# Mutations in a minibinder against a DUF6894 domain protein

This site on the DUF6894 domain-containing protein of Mycoplana dimorpha poses a mixed chemical problem. Aromatic and aliphatic side chains lie among many acidic ones, so a binder must cover nonpolar surface without stranding carboxylates away from water or polar partners. All structures and effects here come from a predictive model, not from measurement, and real binding may differ.

Target sequence: MPQYYFAITDNEGSQSPDDAFDLSDDNAAIQQARKTLAEMAVDGLPKDAAHPLAVRVYGPDRDLIAELRLDYSSEIYWSRCKNPPRNPTPGRSR

Starting minibinder, 88 residues: QSIAALLPKMAAIFKHDKAVWNNLSEEDRVLVMLYDLRRMIESKSEMKRMMASRSLLKLYPQVSEENRKRVLKLMKEYKEREAERALQ

Mutations are always in the binder, and target residues are labelled as such. Each mutant is compared with the parent sequence, the best design up to that point.

1. S43->L + K58->Y is predicted to be strongly deleterious, and no reliable pose emerges. In the parent sequence, loop residue S43 hydrogen-bonds to target D43, and K58 in helix 4 forms a salt bridge with target D19. Leucine cannot donate that bond and tyrosine has no charge, so either change could be responsible.

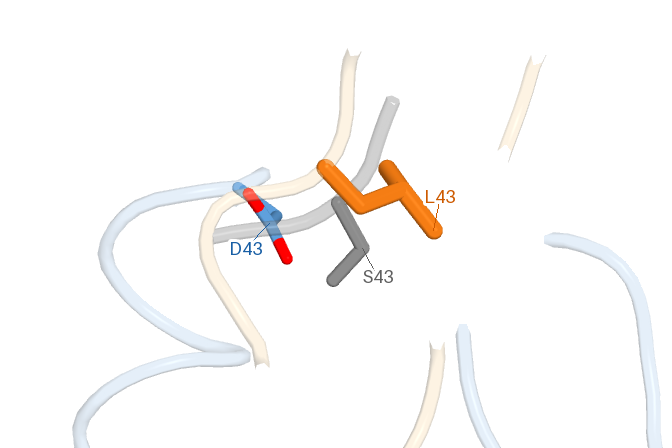
S43->L beside target D43, with the old side chain gray, the new one orange and the target blue. Dashes in these pictures mark polar contacts in a single prediction; the text follows the consensus of the predictions, so the two can differ.

2. The calculation disfavors K44->H + M50->Y + M51->Q. H44 still reaches target V42 and D43, and Y50 still rests on target F21. However, M51 in helix 4 lay against target I8 and F21, whereas Q51 only grazes the surface, and R54 also leaves target F21. A polar amide probably suits this nonpolar patch poorly.

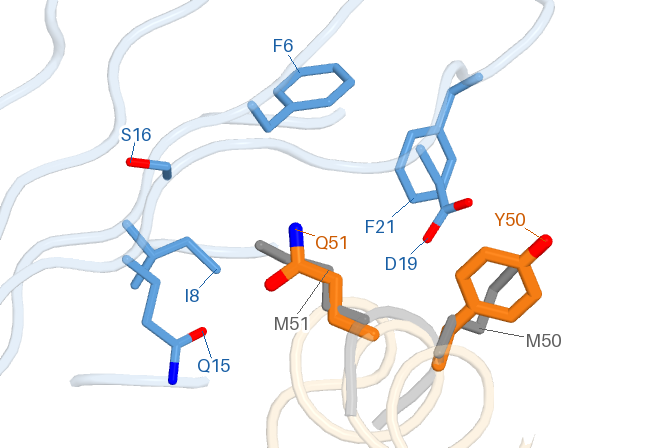
M51->Q and M50->Y, with target F6, I8, Q15 and F21.

3. R39->K + S45->D + M47->E is strongly disfavored, leaving the binder's placement uncertain. Lysine keeps the charge with which R39 pairs with target D10. The other mutations put carboxylates where S45 hydrogen-bonded to target E39 and where M47 covered target F6, F21 and T36. Repulsion and charge burial are both plausible penalties.

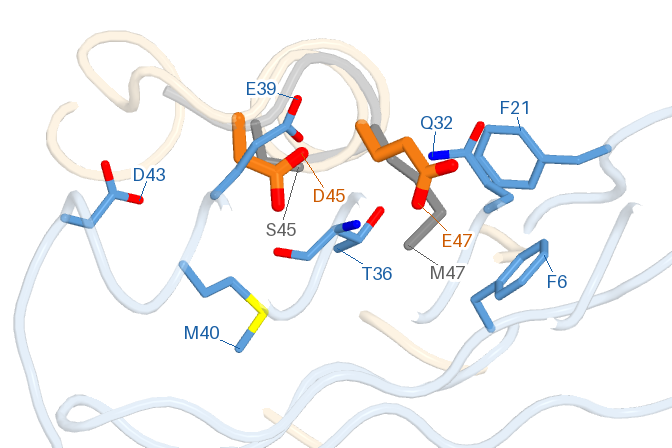
M47->E and S45->D laid onto the parent pose, with target F6, F21, T36 and E39.

4. V20->I + S45->A + K73->E is predicted to be beneficial and becomes the parent sequence. A45 gives up the serine's hydrogen bond to target E39 but still sits against it, so that bond appears dispensable. Positions 20 (helix 2) and 73 (helix 5) make no persistent target contact. Elsewhere, R39 gains a salt bridge with target E12 and M51 reaches target F6, while K48 loses target M40 and D43. No single mutation can be credited.

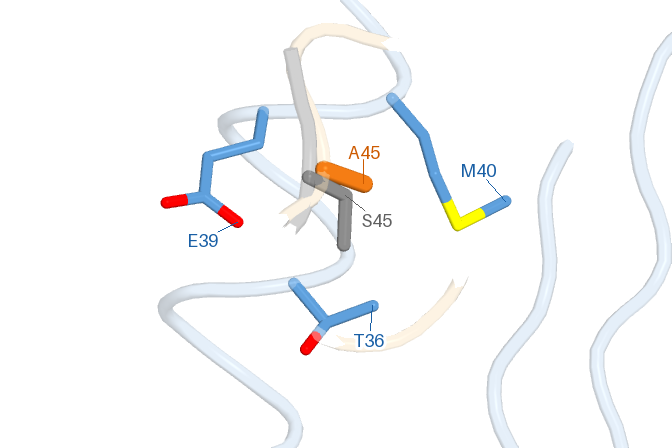
S45->A, with target T36, E39 and M40.

5. For A45->L + K58->F, the predicted effect is strongly deleterious, with no dependable complex. Leucine may be too large for the spot where A45 meets target E39. Phenylalanine, like tyrosine earlier, removes the charge that position 58 offers target D19.

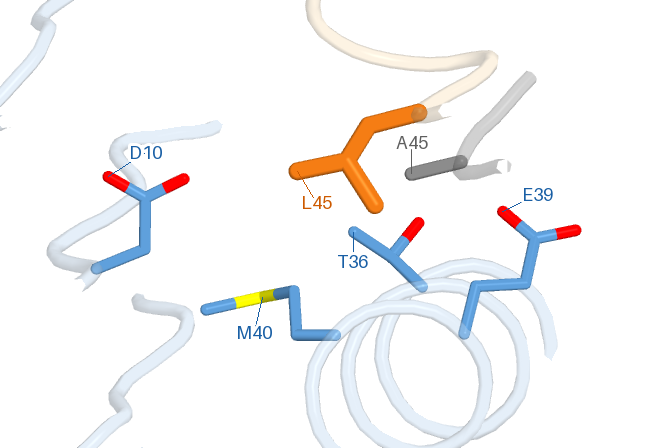
A45->L, with target D10, T36, E39 and M40.

6. S43->A + A45->Q + M47->F is strongly disfavored, and the model cannot place it with confidence. The hydroxyl serving target D43 disappears, and position 45 again grows. M47, at this stage touching target F6, I8, F21, Q32 and T36, becomes a rigid ring that may fit less readily than a flexible chain.

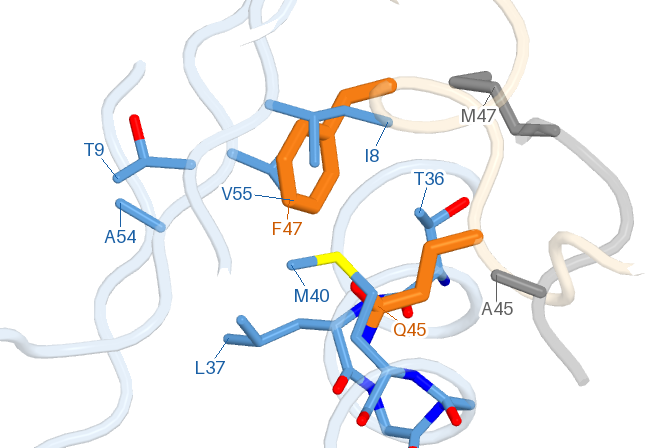
M47->F and A45->Q laid onto the parent pose, with target I8, T36, E39 and M40.

7. The calculation strongly disfavors R39->Q + S43->D and finds no convincing pose. Glutamine cannot replace the salt bridge from R39 in helix 3 to target E12, and aspartate sets a negative charge where serine bonded to target D43. Both changes plausibly worsen the match to an acidic surface.

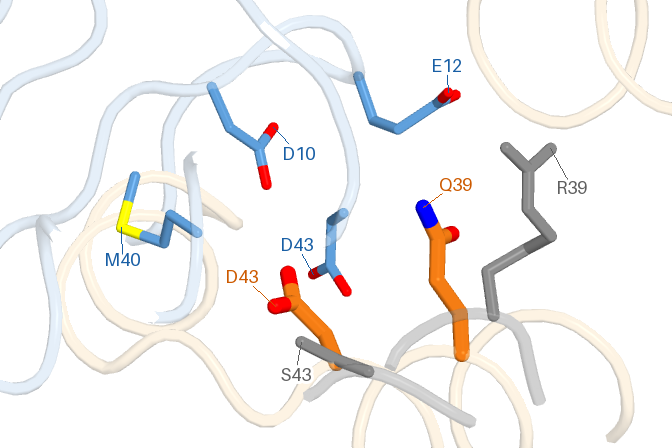
R39->Q and S43->D laid onto the parent pose, with target D10, E12 and D43.

8. K48->M + R54->H, both in helix 4, is predicted to be deleterious. M48 trades the lysine's salt bridge with target D10 for nonpolar contact with target I8 and M40. H54 still touches target D19 but lacks the arginine's contact with target F21 and its bond to the target A20 backbone. The pose shifts, and K58 loses target D19. New bonds from Y35 and R38 to target E12 apparently do not compensate.

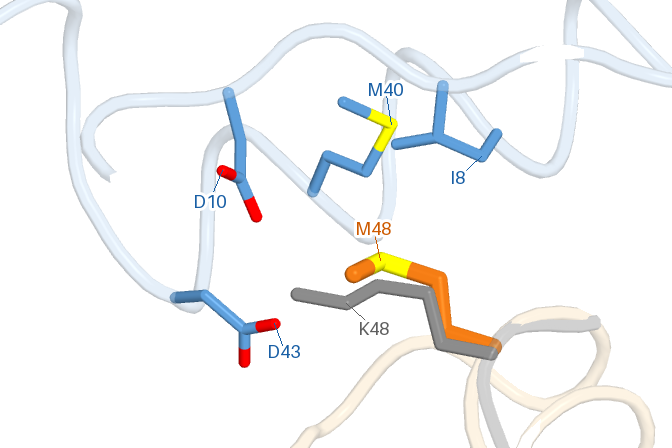
K48->M, with target I8, D10, M40 and D43.

9. K15->H + M40->Y + M47->I is disfavored. Position 15 in helix 1 stays marginal, while Y40 in helix 3 loses the methionine's contact with target Q15. Branched I47 keeps target F6, F21 and Q32 but misses target I8 and T36, and M51 loses target F6. Thinner packing may outweigh the salt bridges that R38 and K48 gain.

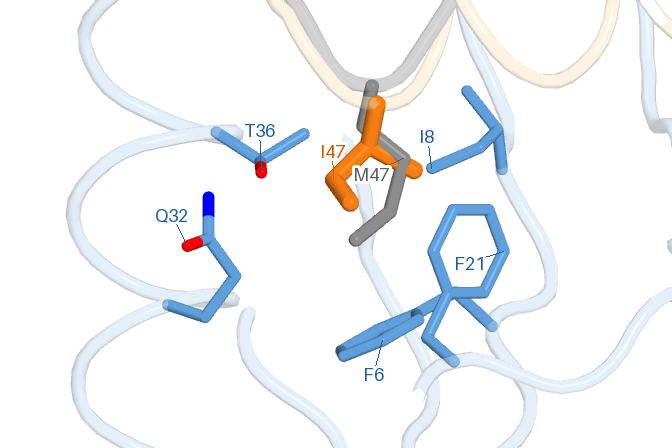
M47->I, with target F6, I8, F21, Q32 and T36.

10. K15->A + A45->Y + M51->I is predicted to be strongly deleterious, yielding no trustworthy pose. K15 only brushed the target, so suspicion falls on the bulky ring beside target E39 and the branched replacement for M51 over target F6, I8 and F21. Every larger residue tried at 45 accompanies an unresolved pose, suggesting limited room, although none is tested alone.

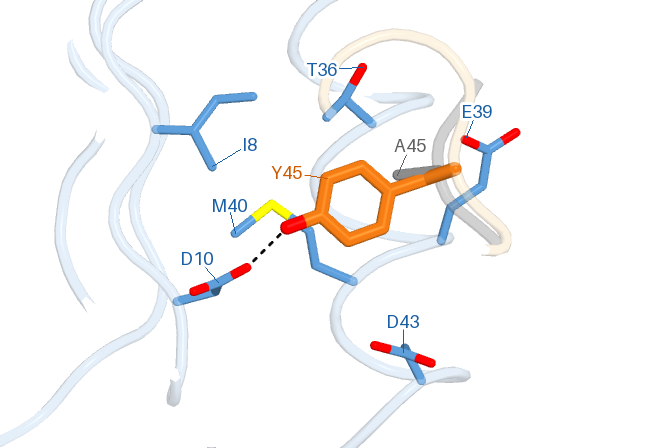
A45->Y, with target T36, E39, M40 and D43.

11. H16->N + R38->K is favored by the calculation and is carried forward as the parent sequence. H16 had ceased to contact the target steadily, whereas N16 in helix 1 hydrogen-bonds to the target E12 backbone, as K15 now does too. R39 switches its salt bridge from target E12 to target D10, and K48 regains target D43. The compact amide may suit this loop backbone, but position 38, which lacks steady contact before and after, could contribute indirectly.

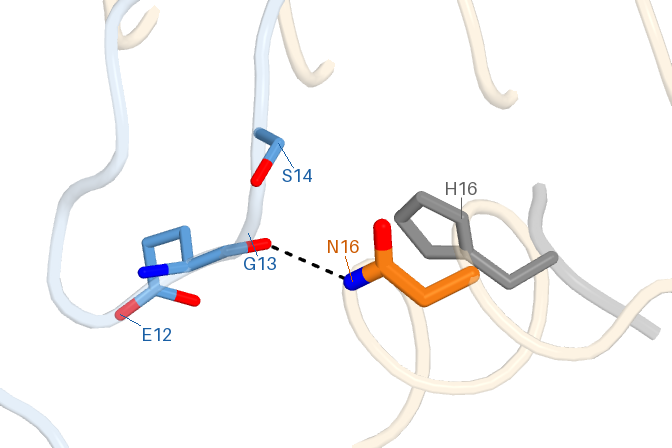
H16->N, with target E12, G13 and S14.

12. K9->E + M10->Y + L87->A is strongly disfavored. None of the original residues holds a steady target contact. In helix 1, E9 gains a salt bridge with target K47 and Y10 skims target E12, but K15 and N16 both lose the target E12 backbone. Those losses may matter more than the new ion pair.

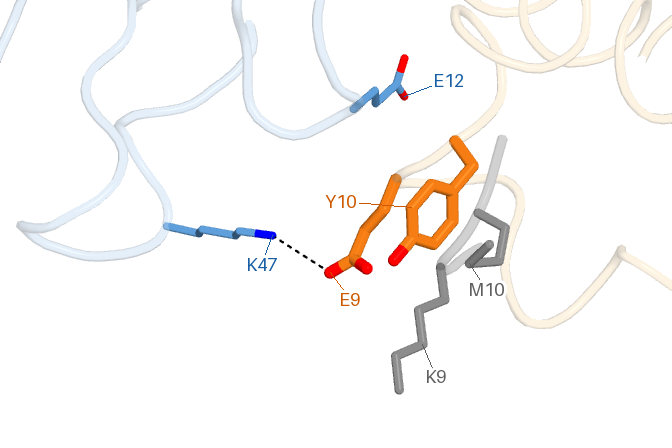
K9->E and M10->Y, with the old binder laid onto the new pose, beside target E12 and K47.

13. The prediction for I3->L + P8->A + M10->Y is strongly deleterious. These N-terminal positions have no lasting target contact in either form, yet K15 and N16 again release the target E12 backbone, and R39 moves from target D10 to target E12. An indirect effect on the placement of helix 1 is possible.

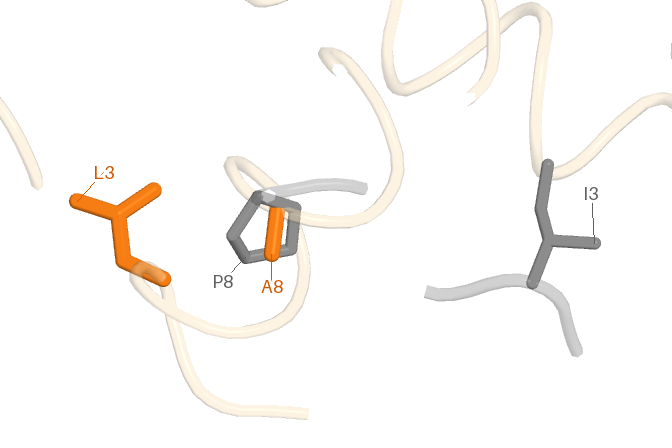
I3->L and P8->A, with the old binder laid onto the new pose and no target residue close enough to draw.

14. P8->A + K9->E is predicted to be deleterious. Neither position engages the target steadily, before or after. K15 loses its bond to the target E12 backbone while N16 retains its own, which may explain why the penalty is smaller than in the previous two mutants.

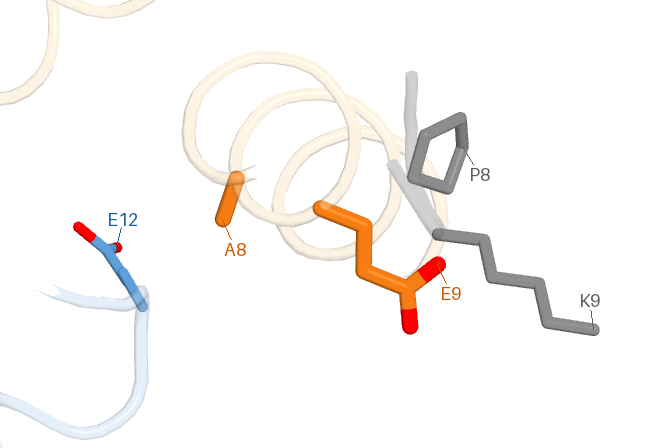
K9->E and P8->A, with the old binder laid onto the new pose, near target E12.

15. A4->E + K79->R is strongly disfavored. Both positions, in helices 1 and 5, remain outside the interface, yet K15, N16 and R39 lose their contacts with target E12. The contacts do not reveal how such remote changes cause this.

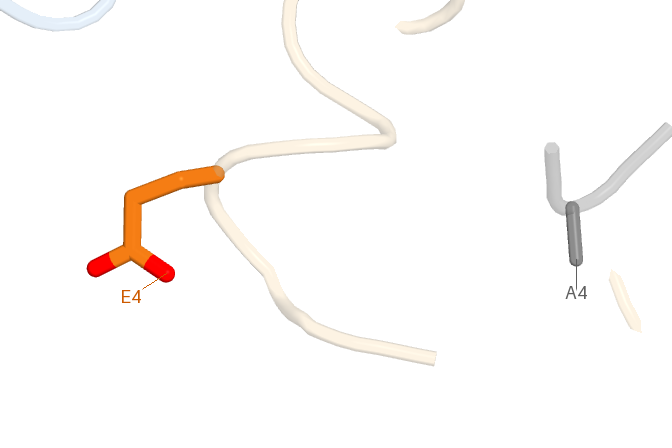
A4->E, with the old binder laid onto the new pose and no target residue close enough to draw.

16. The calculation strongly disfavors S43->N + K44->S. S44 retains contact with target V42 and hydrogen-bonds to target D43, but N43 hardly reaches the aspartate that S43 bonded. K15 and N16 lose the target E12 backbone, and R39 loses target D10. All four replacements of S43 occur in strongly disfavored mutants, suggesting a need for its short hydroxyl, though none is isolated.

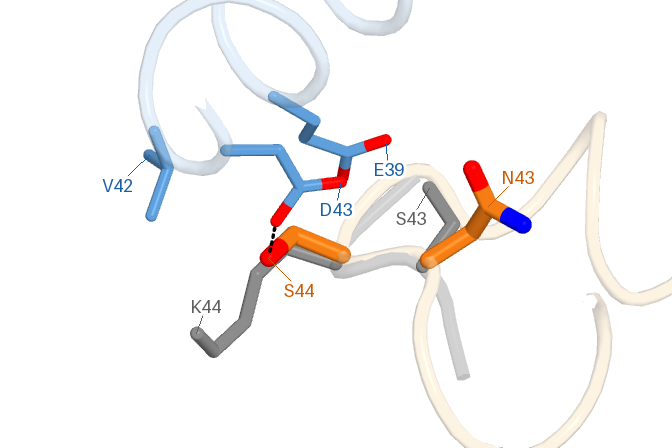
K44->S and S43->N, with target E39, V42 and D43.

17. K15->A + W21->R + K48->R is predicted to be strongly deleterious. R48 preserves the lysine's contacts with target I8, D10 and D43 and adds target M40. A15 loses the bond to the target E12 backbone, as does N16, and M47 leaves target T36. W21 in helix 2 has no steady target contact, but replacing it with a charged residue might disturb the binder's fold.

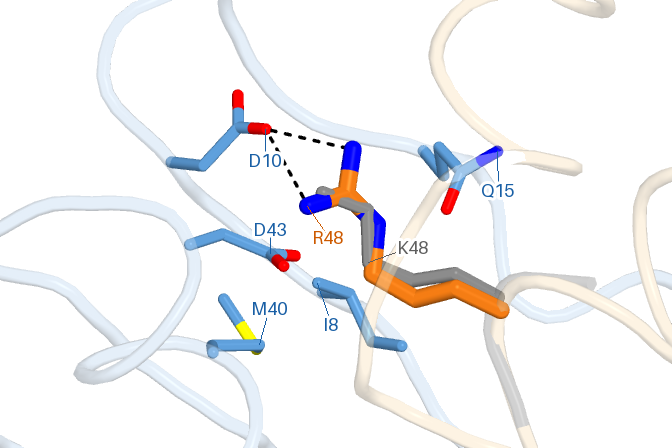
K48->R, with target I8, D10, M40 and D43.

The best design overall is mutant 11, which carries H16->N + V20->I + R38->K + S45->A + K73->E. The calculation strongly favors it over the start and predicts its interface with confidence.

Final sequence: QSIAALLPKMAAIFKNDKAIWNNLSEEDRVLVMLYDLKRMIESKAEMKRMMASRSLLKLYPQVSEENRKRVLELMKEYKEREAERALQ

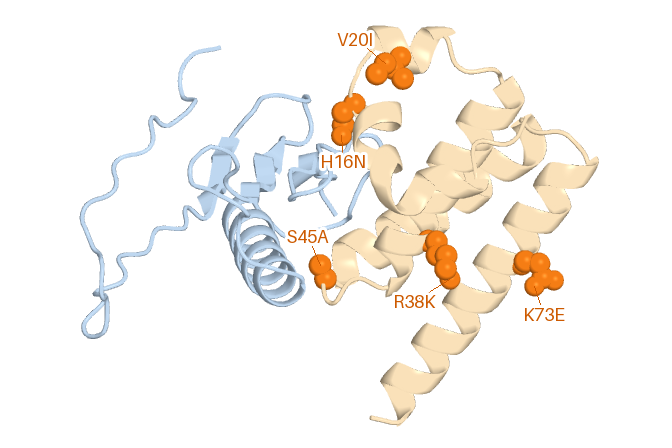
The final complex, with the target pale blue, the binder pale orange and side chains differing from the start as orange spheres.

Because mutations were always combined, the preferences at individual positions are inferences. The predictions favor flexible nonpolar side chains on helix 4, with M47 and M51 covering target F6, I8 and F21, and M50 adjoining target F21. Around them, they favor positive charges: R39 and K48 toward target D10, K48 toward target D43, and R54 and K58 near target D19. The loop is best served by a small hydrogen-bond donor at 43 and a small residue at 45, with K44 lying against target V42 and D43. Donors at 15 and 16 hold the target E12 backbone, D36 and M40 meet target Q15, and E46 pairs with target K35.

The predictions argue against bulk at 45, acids at 43, 45 or 47, polar or branched replacements for M47 and M51, and neutralizing the basic rim. They also caution against treating the N-terminal region as freely changeable, since mutants altered there lose backbone bonds to target E12.